Scientist: The target is the HTH cro/C1-type domain-containing protein: MQKPALTGQGSAPSDGQVTILPPDPDLTALRVVLARLRAERGWTFDELADHSGLARRTLIDLEHGRTTGSVTTWHTLAHTFDVPIEHFLSALCDDHTPPGTTTA

The starting nanobody, numbered sequentially along its chain, is: QVQLQESGGGLVQAGGSLRLSCAVSGSSVRIKVRGWYRQAPGKQREFVASIFSGGFTNYRDSVKGRFTISRDNAKNTVYLQMNSLKPEDTAVYYCNALGTPRDSPYLLSFYWGQGTQVTVSS

The two are predicted to dock like this:
């Protein structure tokens, strides 16, 4: 949805100004991290469900991209795999420069 | 398509070192994770090490402190430095990648190299 132009008179002040919006998250990267960690452990979805306490269908839907998952879900998965939660969160920036880098 | 080419395997005495390389070629897939698995005769293939696009690494417990995975993104190559090798490290080592085809970004695809033999003599 295009943001409305400024209400200036007679001039077109917005044509020389560009608003840079934040990039969209790489949601595919989240399910890639999940799929890889499960594969590295050699776990079935049943075993992941047992380790995490999450329903098997929830895990399948996450890995297949049918749902995005909640912050609570990814927190639980990070503990289950014993990896930093940043492992999942940094993946959201896989297709763009992460925030907080000073040289980019 | 996507091709994974391993190199650097061989015969080495216990306590020695080897460095495996895996070059990835082909532009049809966006590779998100690369790593190494291994398979000894009569055993199931097992995870060894992985490196994710954000730089995070994971290791099988039995190789932590001895093996190091690293990457050179300019050469599209991943490395496995194997130090303090033991006879139980003897296996065929397979490079592996996980990514999404560019024309089908909803799919997750695993890609495997042909494998390179590592033999550690006692």

All structures and binding effects here are computed predictions, not measurements.

What does F110W in the nanobody's CDR3 do?

Colleague: It ranks higher than the starting design. F110 packs against the target's A39, while tryptophan reaches both A39 and R36. Its broader ring probably covers more of this helical surface, which seems to outweigh a contact lost between the binder's F52 and the target's L37. This variant becomes the reference, the design that later replacements build on and are compared with.

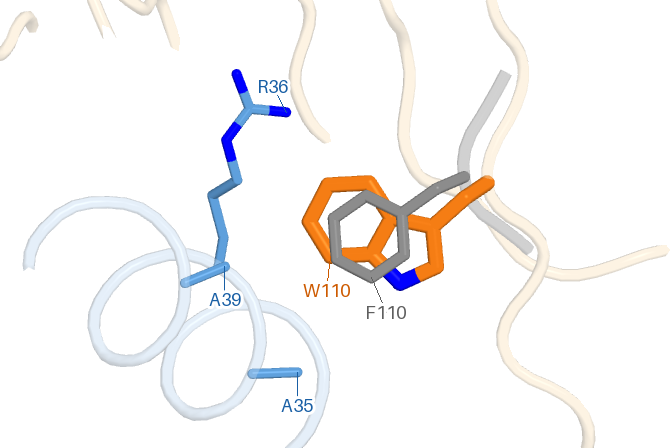
F110W near the target's A35, R36 and A39, with the old side chain gray, the new one orange and target residues blue. The close-ups each come from a single predicted structure, whose polar contacts are dashed; a bond that most other predictions lack is treated as absent in the text.

Scientist: What about F56N in CDR2?

Colleague: That variant ranks lower. The phenylalanine lies against the target's E86 and H87. Asparagine keeps H87 and adds a hydrogen bond to the target's S90, but loses E86. The new bond apparently cannot make up for the ring's packing, so F56 stays.

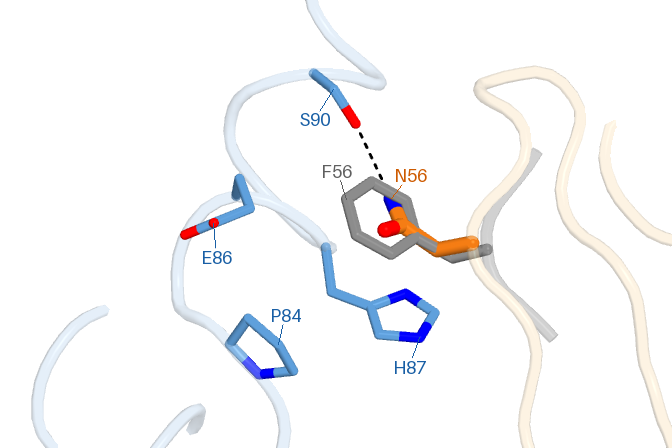
F56N beside the target's P84, E86, H87 and S90.

Scientist: And F52S, in the same loop?

Colleague: It is a far poorer predicted binder. F52 rests on the target's V33, R36 and H87, touching separate helical stretches at once. With serine, no reliable binding arrangement is predicted, so there are no new contacts to examine. Such a small polar side chain plausibly leaves that surface uncovered. The reference is unchanged.

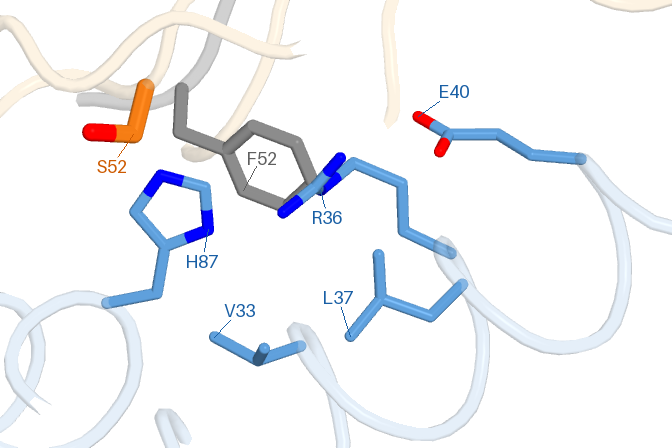
F52S with the target's V33, R36, L37, E40 and H87.

Scientist: How does F56H fare?

Colleague: Far lower in the ranking, so it is dropped. In place of the phenylalanine's packing on the target's E86 and H87, the prediction offers no trustworthy complex. Histidine is aromatic too, but smaller and more polar, so a ring alone seems insufficient. Why it does worse than asparagine is unclear.

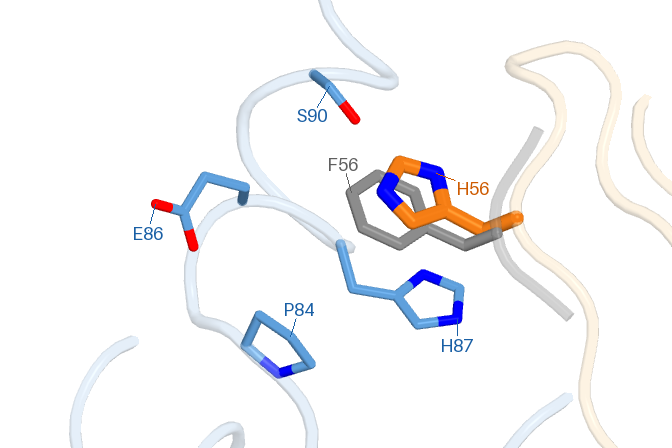
F56H near the target's P84, E86, H87 and S90.

Scientist: What happens with V33I in the binder's CDR1?

Colleague: The variant ranks below the reference and is not kept. Valine touches the target's R36, and isoleucine extends that to the target's V32. The binder's F52 regains the target's L37, but the binder's N58 loses a hydrogen bond to the target's H87. The extra methyl group may nudge the surrounding interface out of its preferred fit.

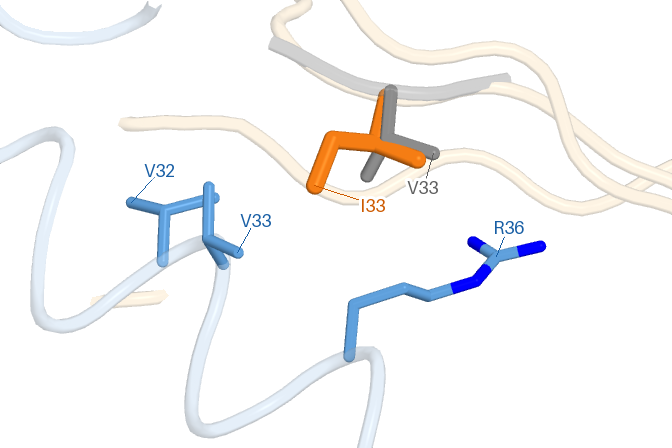
The binder's V33I with the target's V32, V33 and R36.

Scientist: Back at binder position 56, what about F56L?

Colleague: Leucine makes a poorer predicted binder. It still meets the target's H87 but gives up E86. Leucine is hydrophobic without being flat, so together with the asparagine and histidine variants, this suggests that the site favors a broad, nonpolar ring. The reference keeps F56.

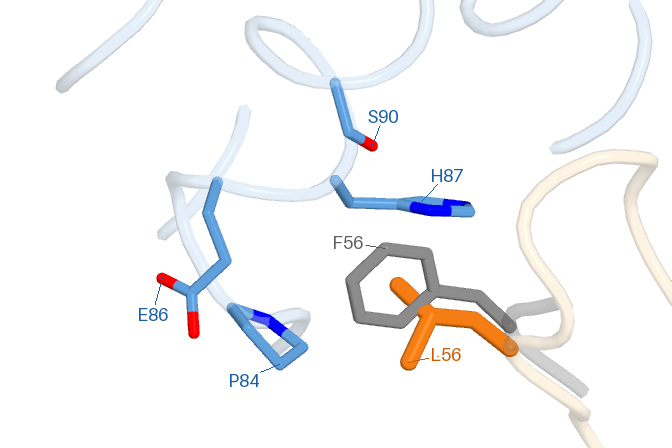
F56L alongside the target's P84, E86, H87 and S90.

Scientist: What does N58T in CDR2 do?

Colleague: This one ranks higher. Asparagine hydrogen-bonds to the target's H87, whereas threonine bonds to the target's E40. The binder's S50, already bonded to E40, also gains a hydrogen bond to the target's R36. A short hydroxyl side chain is a good partner for a carboxylate, and it probably helps organize this polar patch. The reference now carries F110W and N58T.

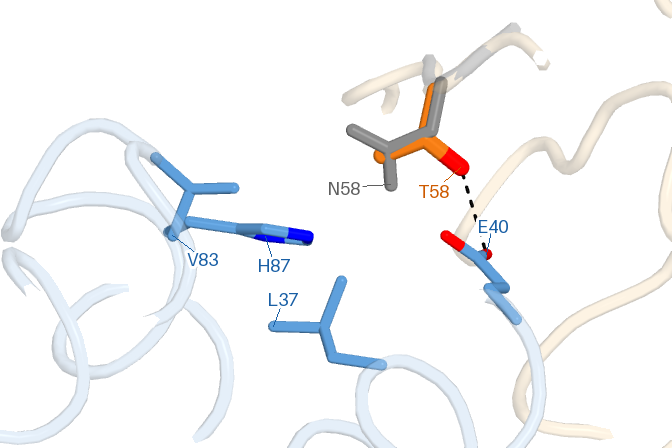
N58T with the target's L37, E40, V83 and H87.

Scientist: How about F52M in CDR2?

Colleague: It ranks far lower and is set aside. The ring's contacts with the target's V33, R36 and H87 give way to a complex too uncertain to interpret. Methionine is sizeable and hydrophobic, but its flexible chain may be a poor substitute for a rigid, flat surface.

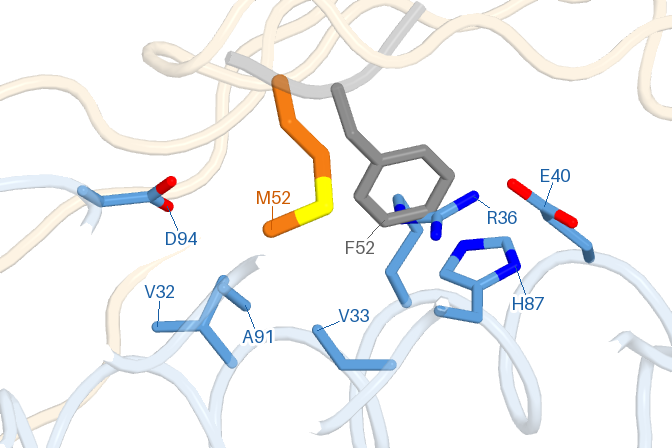
F52M among the target's V32, V33, R36, E40, H87, A91 and D94.

Scientist: And N96T, at the base of CDR3?

Colleague: The result is a poorer predicted binder, so N96 remains. Both asparagine and threonine hydrogen-bond to the target's R36. Elsewhere, the binder's F56 trades the target's E86 for V83 and P84, and the binder's F52 picks up the target's L37. The nanobody may sit a little differently, but these contacts give no clear cause for the drop.

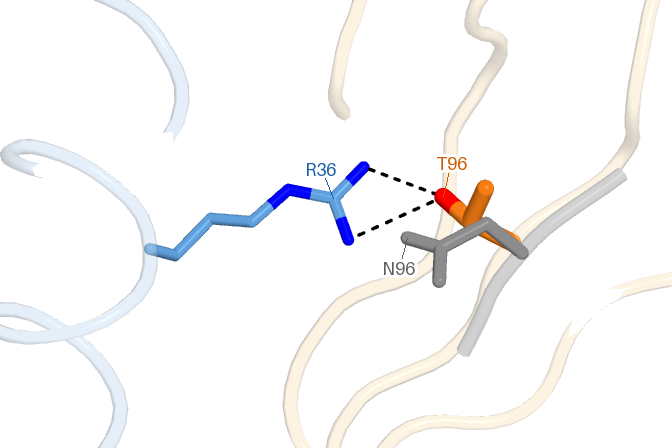
N96T next to the target's R36.

Scientist: What comes of S50D in CDR2?

Colleague: That variant falls far below the reference and is discarded. Serine hydrogen-bonds to both R36 and E40 on the target. Aspartate packs against R36 and forms a salt bridge with it, but also brings a negative charge close to E40. The binder's K32 loses contact with the target's A29 as well. Repulsion from E40 likely outweighs the salt bridge, whereas a neutral hydroxyl can serve both oppositely charged neighbors.

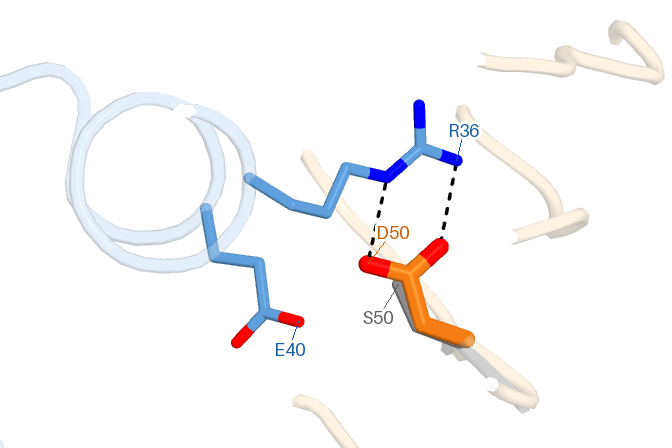
S50D with the target's R36 and E40.

Scientist: What about T100V in CDR3?

Colleague: It ranks about the same. Threonine and valine have similar shapes, and each packs against the target's T28, so the hydroxyl seems to add little. The contact between the binder's K32 and the target's A29 disappears without evident cost. The reference retains T100.

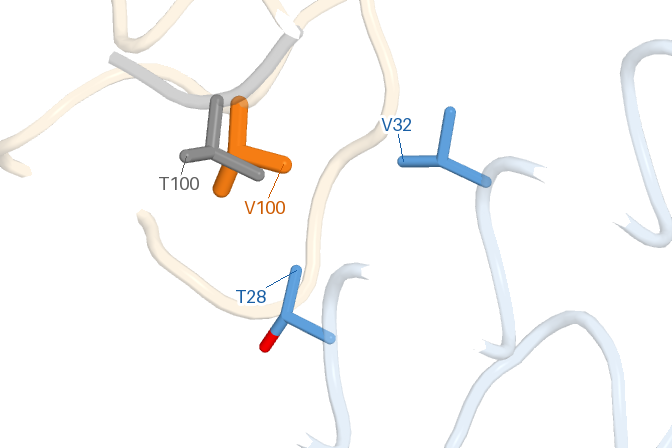
T100V near the target's T28 and V32.

Scientist: How does F52L compare?

Colleague: It is a much poorer predicted binder, and F52 is kept. As with serine and methionine, no dependable complex emerges to replace the one with phenylalanine against the target's V33, R36 and H87. Hydrophobicity alone appears inadequate here, and the ring's size and shape probably matter.

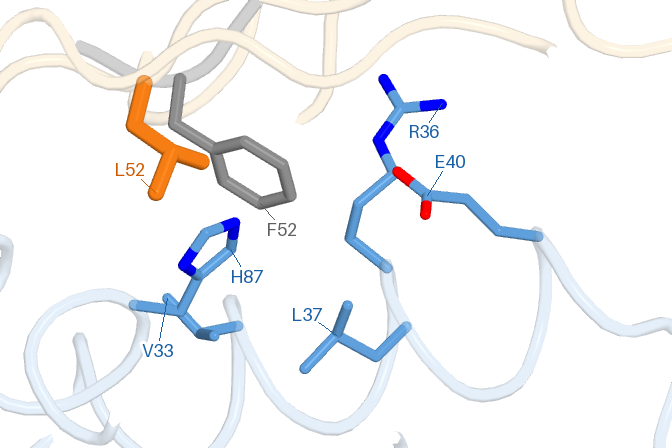
F52L with the target's V33, R36, L37, E40 and H87.

Scientist: What does the binder's V33I do now that N58T is present?

Colleague: Here it ranks far lower. Isoleucine adds the target's V32 and V33 to the valine's contact with R36. Meanwhile, the binder's F52 swaps the target's H87 for L37, and the binder's T100 loses the target's T28. In both backgrounds, isoleucine gains local contacts while another binder residue loses H87, which suggests that the added bulk displaces its neighbors. Valine stays.

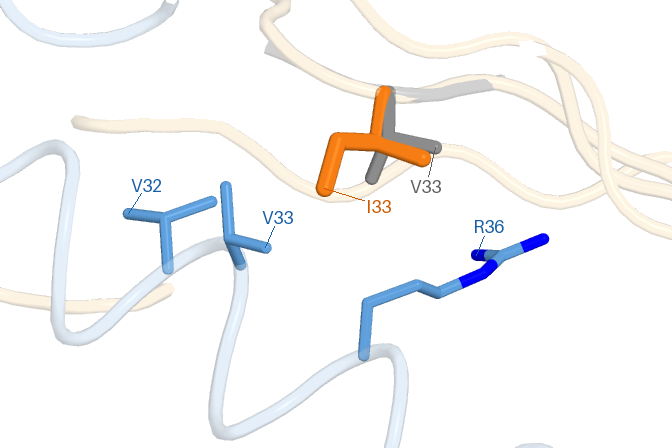
The binder's V33I, in the N58T background, beside the target's V32, V33 and R36.

Scientist: And K32Y in CDR1?

Colleague: Tyrosine gives a better predicted binder. In the reference, lysine forms salt bridges with the target's D26 and D94 and packs on its A29 and V32. Tyrosine gives up the salt bridges but covers the target's T28 as well as A29 and V32, while the binder's T100 loses T28. The binder's R30 takes over both aspartates. The gain probably comes from this division of labor, with a ring on the helical surface and arginine pairing with the acidic loop residues. K32Y joins the reference.

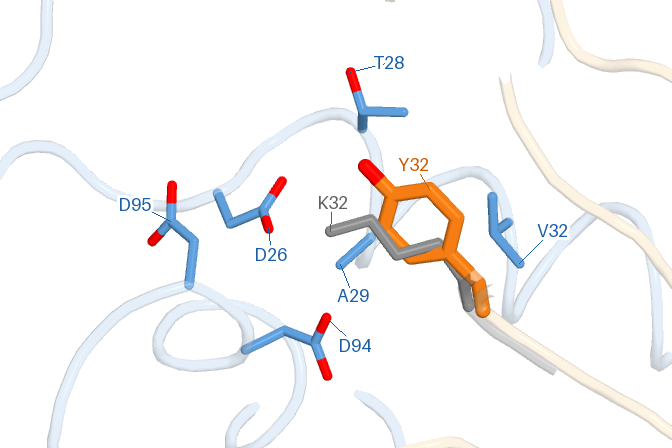
K32Y with the target's D26, T28, A29, V32, D94 and D95.

Scientist: What happens with R30P in CDR1?

Colleague: The ranking drops sharply. Arginine's salt bridges to the target's D26 and D94 vanish, and proline makes no consistent contact with the target. A backbone hydrogen bond gained between the binder's P105 and the target's R31 does not compensate. Losing the charge is a likely cause, and proline may also distort the loop. R30 is retained.

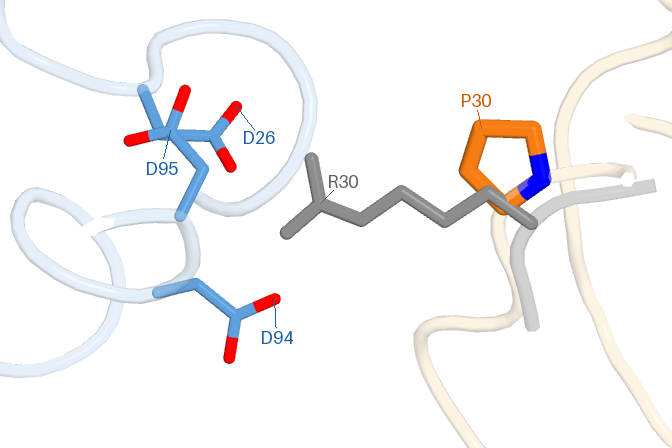
R30P near the target's D26, D94 and D95.

Scientist: What about R34K in the same loop?

Colleague: It ranks roughly level with the reference, which stays as it is. Both arginine and lysine only graze the target's R36. The replacement preserves the charge at a position with little contact, which would explain the small effect.

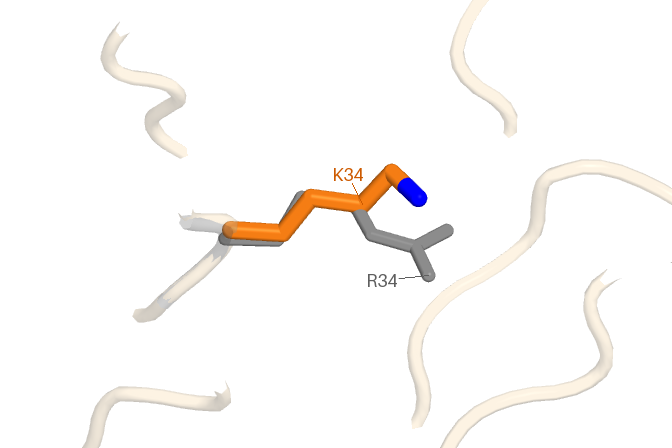
The binder's R34K, with no target residue close enough to be drawn.

Scientist: And R30N in CDR1?

Colleague: Asparagine ranks lower, so it is not adopted. Short and neutral, it makes no lasting target contact where arginine pairs with the target's D26 and D94. Both replacements at this position therefore point to the value of a long, positive side chain. The steeper fall with proline may reflect an added backbone penalty.

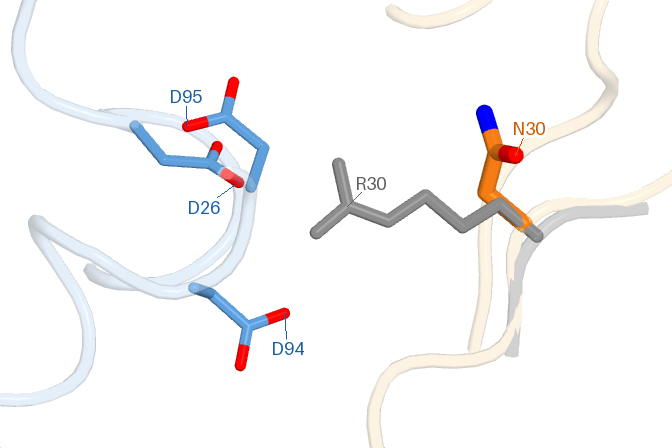
R30N beside the target's D26, D94 and D95.

Scientist: Which design is best overall?

Colleague: The one combining K32Y, N58T and F110W. It ranks far higher than the starting nanobody, and its interface is predicted with confidence. Its sequence is: QVQLQESGGGLVQAGGSLRLSCAVSGSSVRIYVRGWYRQAPGKQREFVASIFSGGFTTYRDSVKGRFTISRDNAKNTVYLQMNSLKPEDTAVYYCNALGTPRDSPYLLSWYWGQGTQVTVSS

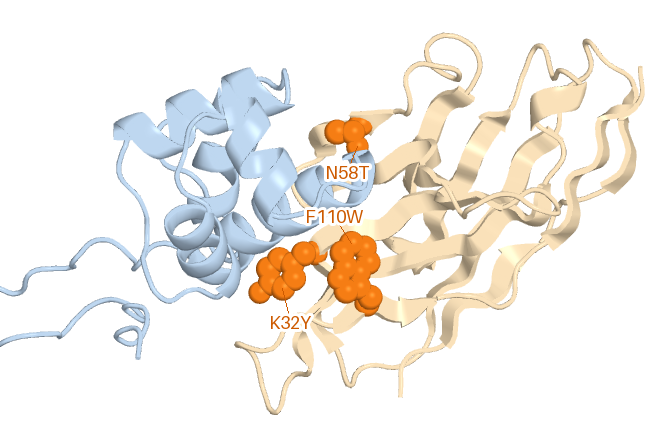
The whole final complex, with the target pale blue, the binder pale orange and side chains that differ from the start as orange spheres.

Scientist: So what does this target want from a binder?

Colleague: The predictions favor aromatic rings over its helical surface. The binder's F52 covers the target's V33, R36 and H87 and tolerates none of the replacements tried. The binder's F56 is preferred against E86 and H87, Y32 against T28, A29 and V32, and W110 against R36 and A39.

Around the target's R36 and E40, they favor neutral hydrogen-bonding side chains, namely the binder's S50, T58 and N96. The target's D26 and D94 call for a long, positive partner, supplied by the binder's R30.

Other modelled contacts go untested. The binder's F47 packs on the target's E40, L98 on V32 and R36, and L108 on R31 and V32, while the binder's S53 hydrogen-bonds to D94 and Y106 makes a backbone hydrogen bond to R31. Binder positions 34 and 100 accept the conservative replacements tried.

The predictions disfavor giving up phenylalanine at binder position 52 or 56, enlarging the binder's V33 to isoleucine, replacing its N96 with threonine, removing the charge of its R30, or placing an acid at position 50 beside the target's E40.